Researcher: A lone tryptophan marks one end of the largely helical site on our target, a Fido domain-containing protein from Snodgrassella.

The target sequence is MNTIIYLEPAEVIANHDKIILASGGLSGLRDEGLLDSALTMIQNDLYYPTFSSKLVHLIFSINKNHCFCDGNKRTSISSGASFLLKNGWSPGFVKFFIINMENVVVRLADDEINKDELALIINILLLRFEINQSLSRPNLEIKLKLKISDTYNKTIKMLKDWNLIDLKPISKEEFRLITCLEKKHKKHKKHKKHKKFKN

The starting design, an 85-residue minibinder, is REPLSAGEQRAVERLIENLILLARLSDRRNADFAEEIYEMAEELLRSFDDEELREFAEELRSGRGSGRSWRAFISFFDDIRRARR

Predicted complex (target, then binder):
Amino acid sequence: MNTIIYLEPAEVIANHDKIILASGGLSGLRDEGLLDSALTMIQNDLYYPTFSSKLVHLIFSINKNHCFCDGNKRTSISSGASFLLKNGWSPGFVKFFIINMENVVVRLADDEINKDELALIINILLLRFEINQSLSRPNLEIKLKLKISDTYNKTIKMLKDWNLIDLKPISKEEFRLITCLEKKHKKHKKHKKHKKFKN
Amino acid sequence: REPLSAGEQRAVERLIENLILLARLSDRRNADFAEEIYEMAEELLRSFDDEELREFAEELRSGRGSGRSWRAFISFFDDIRRARR
Repeated sequence: MNTIIYLEPAEVIANHDKIILASGGLSGLRDEGLLDSALTMIQNDLYYPTFSSKLVHLIFSINKNHCFCDGNKRTSISSGASFLLKNGWSPGFVKFFIINMENVVVRLADDEINKDELALIINILLLRFEINQSLSRPNLEIKLKLKISDTYNKTIKMLKDWNLIDLKPISKEEFRLITCLEKKHKKHKKHKKHKKFKN
Repeated sequence: REPLSAGEQRAVERLIENLILLARLSDRRNADFAEEIYEMAEELLRSFDDEELREFAEELRSGRGSGRSWRAFISFFDDIRRARR
């Protein structure tokens, strides 16, 4: 976990101001120290050794510590989204993250979920991105790709049964597309490869 | 035929970490779910052609699946990740 780009207080405050302008509510920072603490603590690798642990604490702190007079729920999401973007997550993934976190931050604020449950949810969301990258790689055997996909989908079902989050599973069609399971693509690559080598 | 890439290893490691976290959360609500999740983590660990992961899966299976085992699993898995960085 190297070279993480961290948020500055000014950009979090600017995002919060946009949220209040668009949706209404009381503007303003309730406690500058709380925001500064949230943004500073995640930089300590001793306490937050992984990117996901930093992201969890960032969202939790802004949401639960009420850094702002209003808009803490939406600001916690926008701060998480900015943190993801700065650190190389695609805009498409960040949109997926925001959509699935909207209900989660409401439930966090209402004490319906705790920090451990938040961590599980965020990790399952981040894992979707990494699994898709793994499934697309040719070096991983198809049996192992199936096992990874099936295990992820079983985990999603358990989280849904617990009313923790309702994620769409990796469908059979998505799996085929990601893994290029249709042999037409692999067949064409093999033919082109032979032509290149043989002159 | 190469070892897992850093991205593939991270995806597997995170899935196992999430299975462990889910097992911890479920232990107080539904011990049967916790056991099922534990078995999924073991099965996934054994799916890899990696001797250290297979050894850890055997350790989990040997009946050391108490609360002590979960903390040991997390610590051991973190050590493996650091060593493979």

Modeller: That tryptophan is Trp162. Residues we discuss up to position 48 are the binder's, and those from 50 onward are the target's. All the structures and binding effects here are computed, not measured.

Researcher: The first trial changes Leu15 to Val in the binder's first helix, where the leucine rests against Leu127 and Thr151.

Modeller: It is predicted to boost binding, so this becomes the parent sequence. The binder repositions, Val15 meets Glu130 and Ile131, and Glu8 gains hydrogen bonds to the backbone of Asn139 and Leu140. The shorter side chain probably lets the helix seat better.

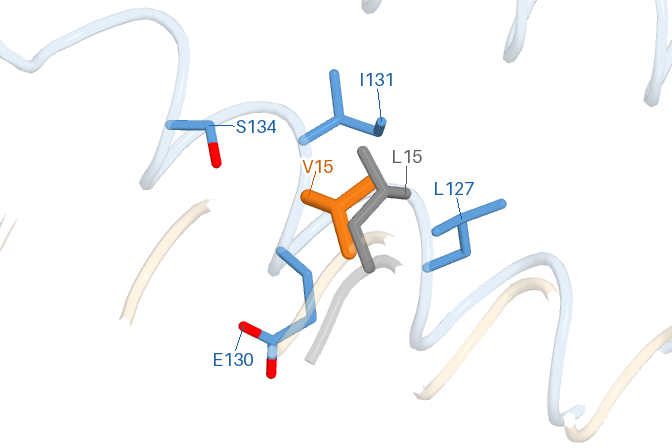
Leu15 to Val near target Leu127, Glu130, Ile131 and Ser134, with the old side chain gray, the new one orange and target residues blue. The close-ups each come from a single predicted structure, whose polar contacts are dashed; the description keeps to bonds found in a majority of the models.

Researcher: What about Glu2 to Asn, Leu22 to Tyr and Ser26 to Phe? Glu2 grazes Glu141, Leu22 touches Asn123 and Ile124, and Ser26 touches Leu120 and Trp162.

Modeller: That set underperforms in silico. Asn2 makes no lasting contact, Tyr22 hydrogen-bonds to the backbone of Leu120 and Ile124, and Phe26 meets Leu159 and Trp162. The binder moves and Ala11 loses its backbone hydrogen bond to Ser134, perhaps because two rings are too bulky here.

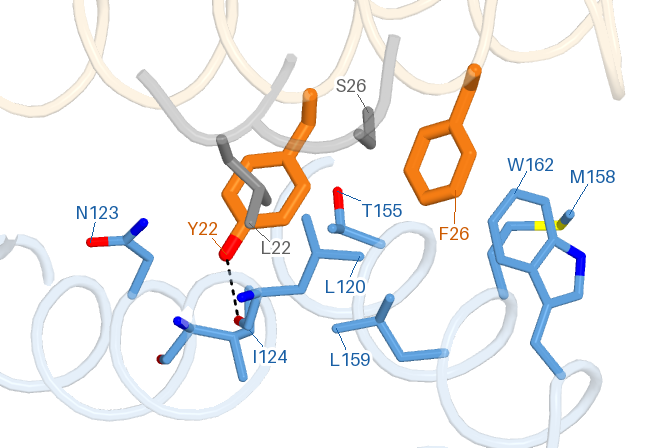
Leu22 to Tyr and Ser26 to Phe, with target Leu120, Ile124, Leu159 and Trp162.

Researcher: Take Arg1 to Lys, Leu25 to Phe and Ser47 to Thr. Arg1 has no regular partner, Leu25 covers Ala119, Leu120 and Asn123, and Ser47 brushes Leu144.

Modeller: Together they are predicted to diminish binding. Lys1 and Thr47 change little, while Phe25 loses Asn123 and Leu19 loses Leu127. The ring may fit less well, but its effect is not isolated.

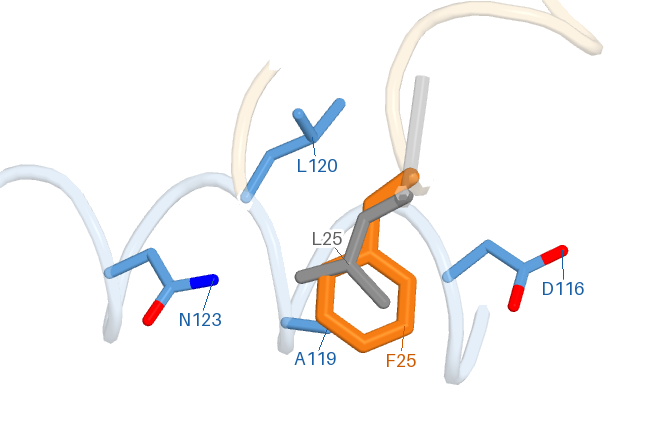
Leu25 to Phe beside target Ala119, Leu120 and Asn123.

Researcher: And Leu25 to Lys, Arg29 to His and Glu43 to Asp? Arg29 touches Trp162 and forms a salt bridge with Glu117, while Glu43, in the second helix, forms one with Lys147.

Modeller: This trial underperforms badly in silico. Both bridges disappear, plausibly because the shorter replacements cannot reach, and Lys25 brings charge to nonpolar Ala119 and Leu120. Any of the three could be responsible.

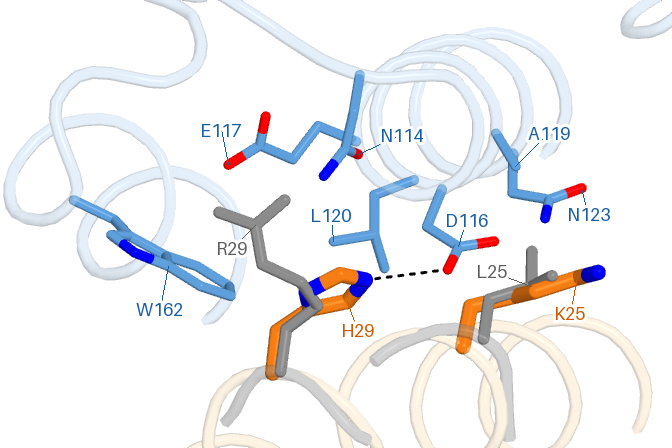
Leu25 to Lys and Arg29 to His, with target Glu117, Ala119, Leu120 and Trp162.

Researcher: Suppose we combine Leu25 to Asn, Glu36 to Phe and Met40 to Tyr. In the second helix, Glu36 lies against Met158, and Met40 against Thr151 and Lys154.

Modeller: The combination is predicted to diminish binding sharply. No reliable bound arrangement emerges, so there are no contacts to read. Lost nonpolar surface at 25 and crowding by the rings are only guesses.

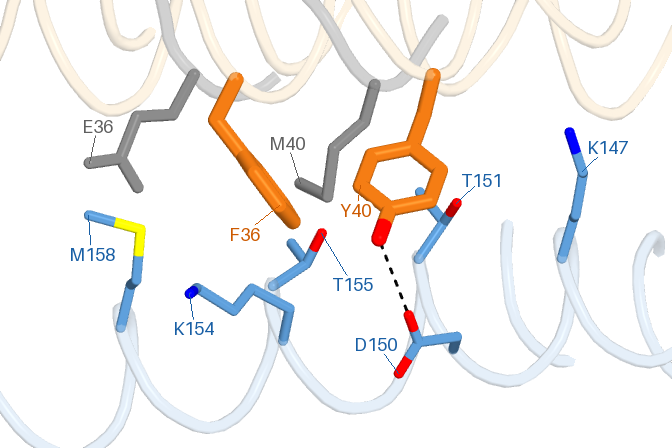
Met40 to Tyr and Glu36 to Phe, with target Thr151, Lys154 and Met158.

Researcher: How does Glu8 to Lys fare alone? The glutamate sits against Arg137 and hydrogen-bonds to the backbone of the same loop.

Modeller: It underperforms by a wide margin in silico, and the binder cannot be placed with confidence. Lysine's amine cannot accept those hydrogen bonds, and its positive charge probably repels Arg137.

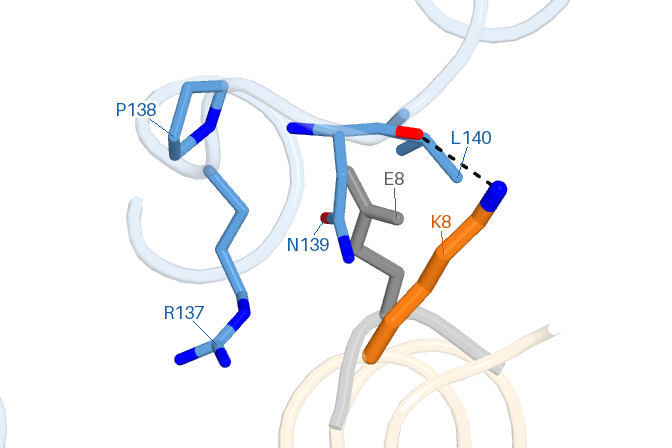
Glu8 to Lys by target Arg137, Pro138, Asn139 and Leu140.

Researcher: Consider Arg14 to Gln with Leu22 to Phe. Arg14 leans on Glu130, and Leu22 on Asn123 and Ile124.

Modeller: The pair is predicted to diminish binding. Gln14 leaves Glu130, and Phe22 reaches Leu120, Thr155, Met158, Leu159 and Trp162. Meanwhile Phe33 loses Leu159 and Ile37 loses Thr155, so the ring may be displacing its own neighbours. Losing arginine's charge could also matter.

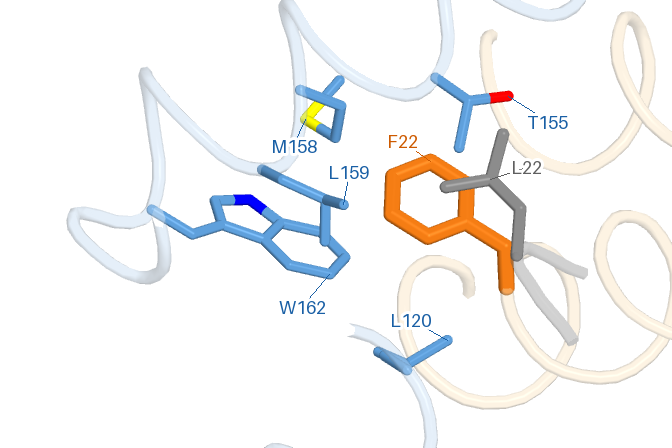
Leu22 to Phe among target Leu120, Thr155, Met158, Leu159 and Trp162.

Researcher: What happens with Leu19 to Ala? The leucine spans Leu127 and Thr151.

Modeller: In silico, it underperforms. Ala19 makes no consistent contact, the binder resettles, and Val15, Leu25 and Ser26 each lose a partner. A methyl group seems too small to fill the space between those target helices.

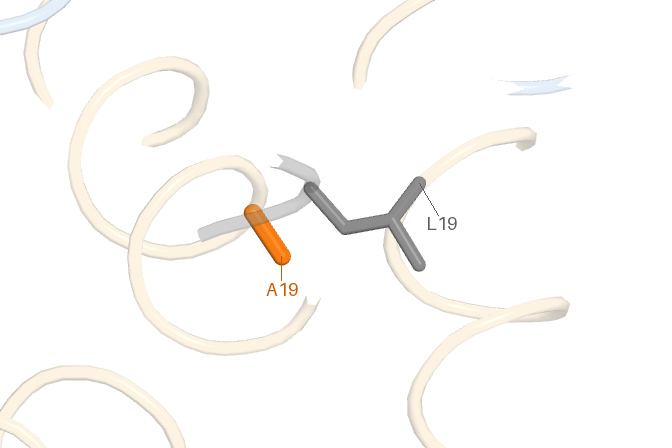
Leu19 to Ala, with no target residue near enough to draw.

Researcher: Now Gly7 to Ala, Arg14 to Gln and Glu36 to Gln. Gly7 just skims Arg137, while the others contact Glu130 and Met158, respectively.

Modeller: These are predicted to diminish binding greatly, and no trustworthy complex results. Gln14 recurs from an earlier setback, which casts suspicion on it without singling it out.

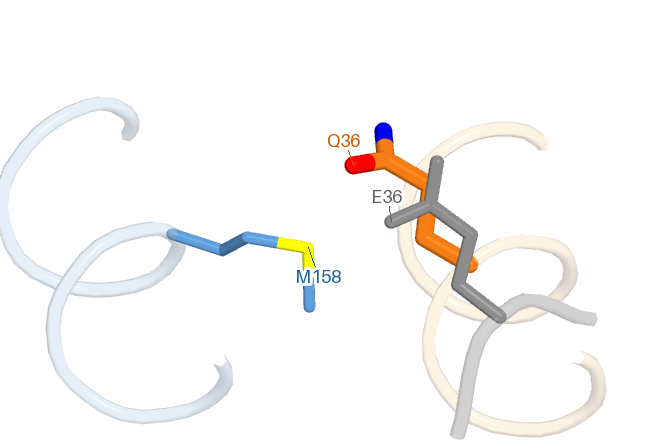
Glu36 to Gln beside target Met158.

Researcher: What of Asn18 to Gln and Leu21 to Asp? Asn18 touches Leu127, and Leu21 touches Asn123.

Modeller: Predicted binding is about unchanged, and the parent sequence stays. Gln18 keeps Leu127, while Asp21 only brushes Thr50, Ser52 and Asn123. Those polar surroundings may explain why a charge is tolerated.

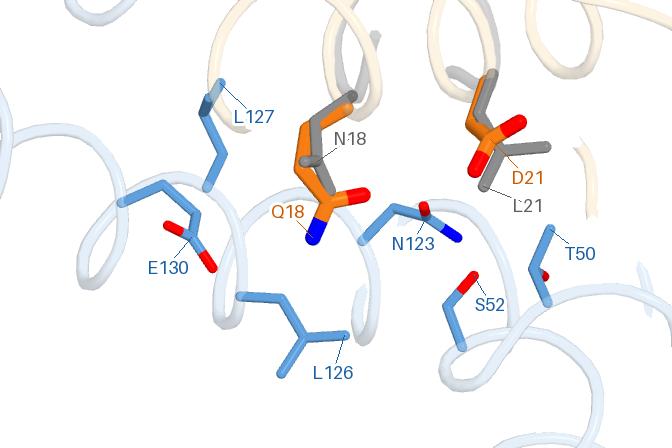
Asn18 to Gln and Leu21 to Asp, with target Thr50, Ser52, Asn123 and Leu127.

Researcher: Val12 rests on Leu140. How about Val12 to Thr?

Modeller: It underperforms in silico. Thr12 lets go of Leu140, the binder slides, and the hydrogen bonds from Glu8 and Ala11 vanish. Threonine has nearly valine's shape, so its hydroxyl is the likely trouble against a leucine.

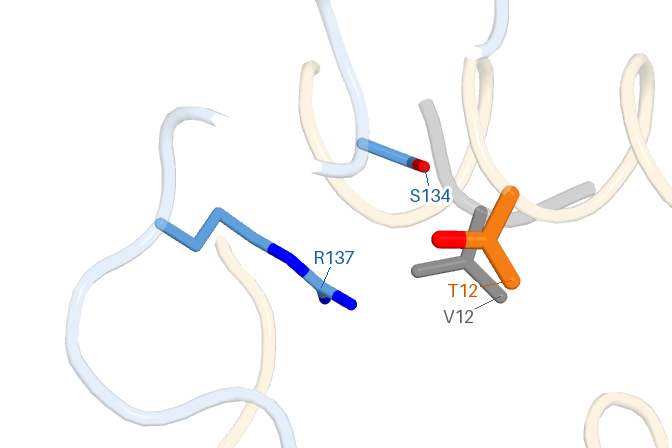
Val12 to Thr near target Ser134 and Arg137.

Researcher: Another trial pairs Glu8 to Asp with Asp27 to Ser. Glu8 holds the loop backbone beside Arg137, while Asp27 has no stable target contact.

Modeller: The pair is predicted to boost binding, and both replacements enter the parent sequence. Asp8 trades the backbone hydrogen bonds for a salt bridge with Arg137, and Ser27 remains uninvolved. The shorter acid may align better with arginine, though the serine could help indirectly.

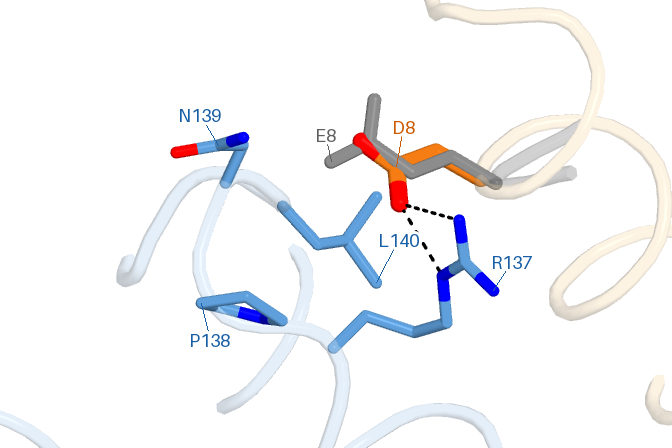
Glu8 to Asp by target Arg137, Pro138, Asn139 and Leu140.

Researcher: And Ala11 to Leu? The alanine nestles against Ser134 and Arg137, with its backbone hydrogen-bonded to Ser134.

Modeller: Here the design underperforms severely in silico. Leu11 touches Gln133 and Arg137 but loses Ser134, hydrogen bond included. The helix probably needs a small residue to approach this closely.

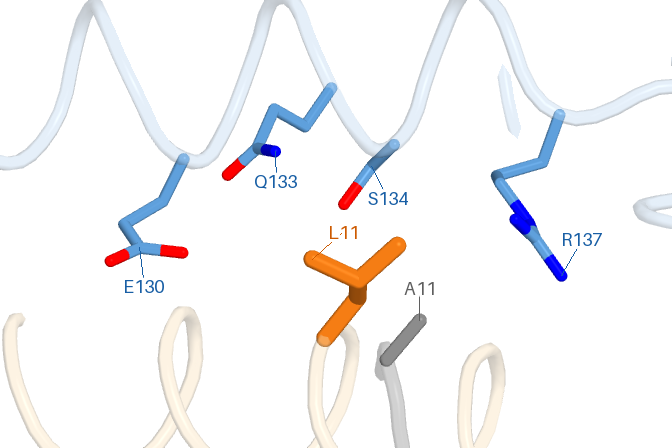
Ala11 to Leu, with target Glu130, Gln133, Ser134 and Arg137.

Researcher: Take Val12 to Ile, Arg29 to Gln and Ser47 to Glu. Val12 contacts Leu140, Arg29 contacts Glu117 and Trp162, and Ser47 contacts Leu144.

Modeller: This set outperforms the parent sequence in silico and replaces it. Ile12 keeps Leu140, Gln29 keeps Trp162, and Glu47 meets Lys147, a complementary charge. Ile37 also gains Met158, and Phe48 gains Leu144. The credit cannot be divided, but the Glu117 salt bridge appears dispensable.

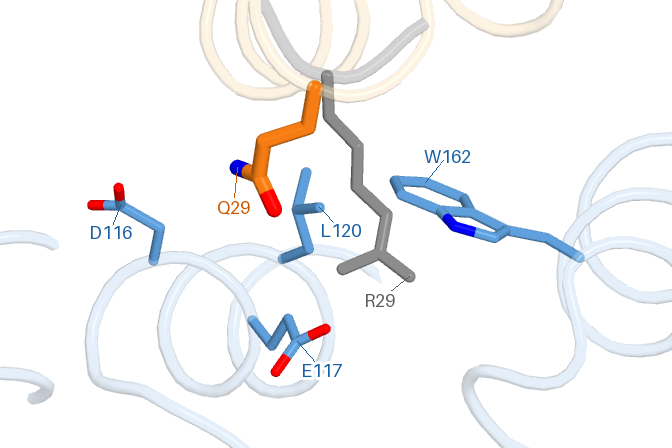
Arg29 to Gln near target Asp116, Glu117, Leu120 and Trp162.

Researcher: What about Asp8 to Trp and Arg14 to His? They currently form salt bridges with Arg137 and Glu130, respectively.

Modeller: Together they are predicted to diminish binding markedly. Trp8 lies against Arg137 and Leu140, and His14 hydrogen-bonds to Glu130, but both bridges go, and Asn18 and Leu19 lose Leu127. The new contacts seem poor substitutes for paired charges.

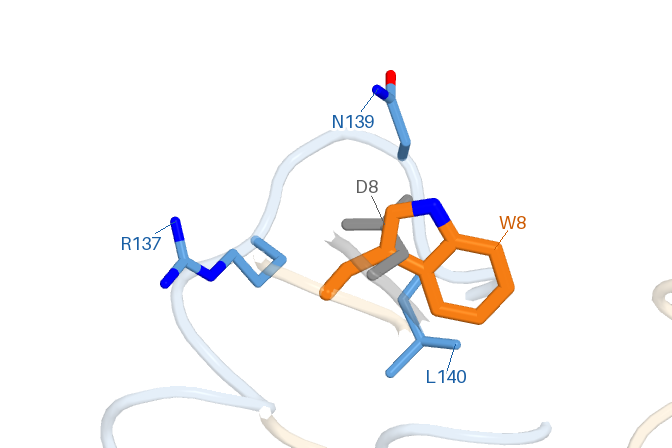
Asp8 to Trp beside target Arg137, Asn139 and Leu140.

Researcher: Then Glu2 to Leu, Asn30 to Ala and Met40 to Val? Glu2 is free of the target, Asn30 touches Trp162 from the loop between the helices, and Met40 touches Thr151 and Lys154.

Modeller: The trio underperforms heavily in silico. Neither Leu2 nor Ala30 holds a contact, Val40 meets only Lys147, and the binder changes position. Shortening 30 and 40 plausibly removes two supports at once.

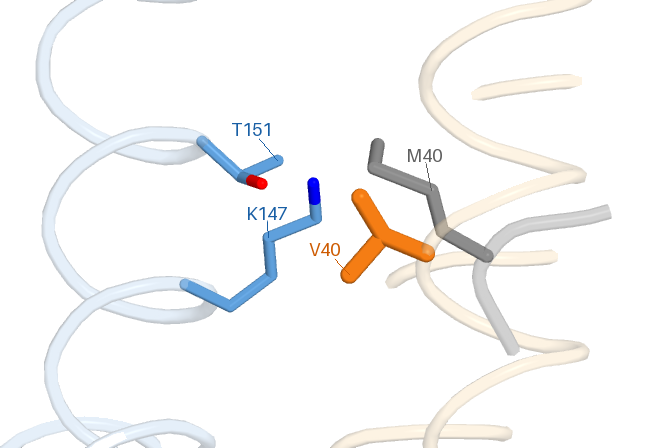
Met40 to Val near target Lys147 and Thr151.

Researcher: How does Asn18 to Gln do alone, with the asparagine still against Leu127?

Modeller: It performs about the same in silico and is not carried forward. Gln18 keeps Leu127, adds Leu126 and hydrogen-bonds to Asn123. That bond may merely replace one to water.

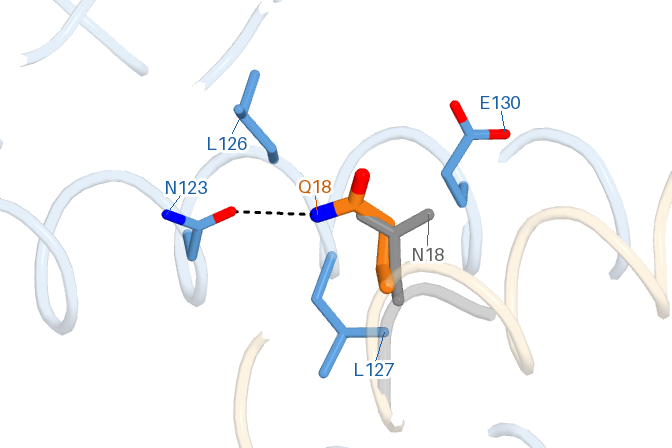
Asn18 to Gln among target Asn123, Leu126, Leu127 and Glu130.

Researcher: Which design is best overall?

Modeller: The one carrying Glu8 to Asp, Val12 to Ile, Leu15 to Val, Asp27 to Ser, Arg29 to Gln and Ser47 to Glu. It far outperforms the start in silico, and its interface is modelled with confidence.

Its sequence is REPLSAGDQRAIERVIENLILLARLSSRQNADFAEEIYEMAEELLREFDDEELREFAEELRSGRGSGRSWRAFISFFDDIRRARR

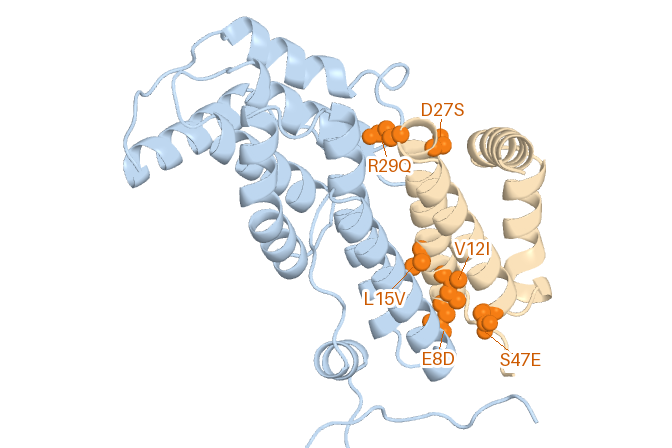
The whole final complex, with the target pale blue, the binder pale orange and side chains that differ from the start as orange spheres.

Researcher: So what does this target want from a binder?

Modeller: Along the first helix, the predictions favor an acid at 8 facing Arg137, a small residue at 11 against Ser134, and nonpolar side chains of the right size: isoleucine or valine at 12, valine at 15 and leucine at 19. Position 18 accepts either amide.

Evidence from combined replacements is less certain, but it favors arginine at 14 for Glu130, leucines at 22 and 25, methionine at 40 and glutamates at 43 and 47 near Lys147. Ser26, Gln29, Asn30 and Phe33 surround Trp162 in the best model, though Phe33 itself is untested.

The predictions argue against a positive charge at 8, bulk at 11, a hydroxyl at 12, trimming 19 to alanine and, more tentatively, aromatic rings at 22, 25 and 26.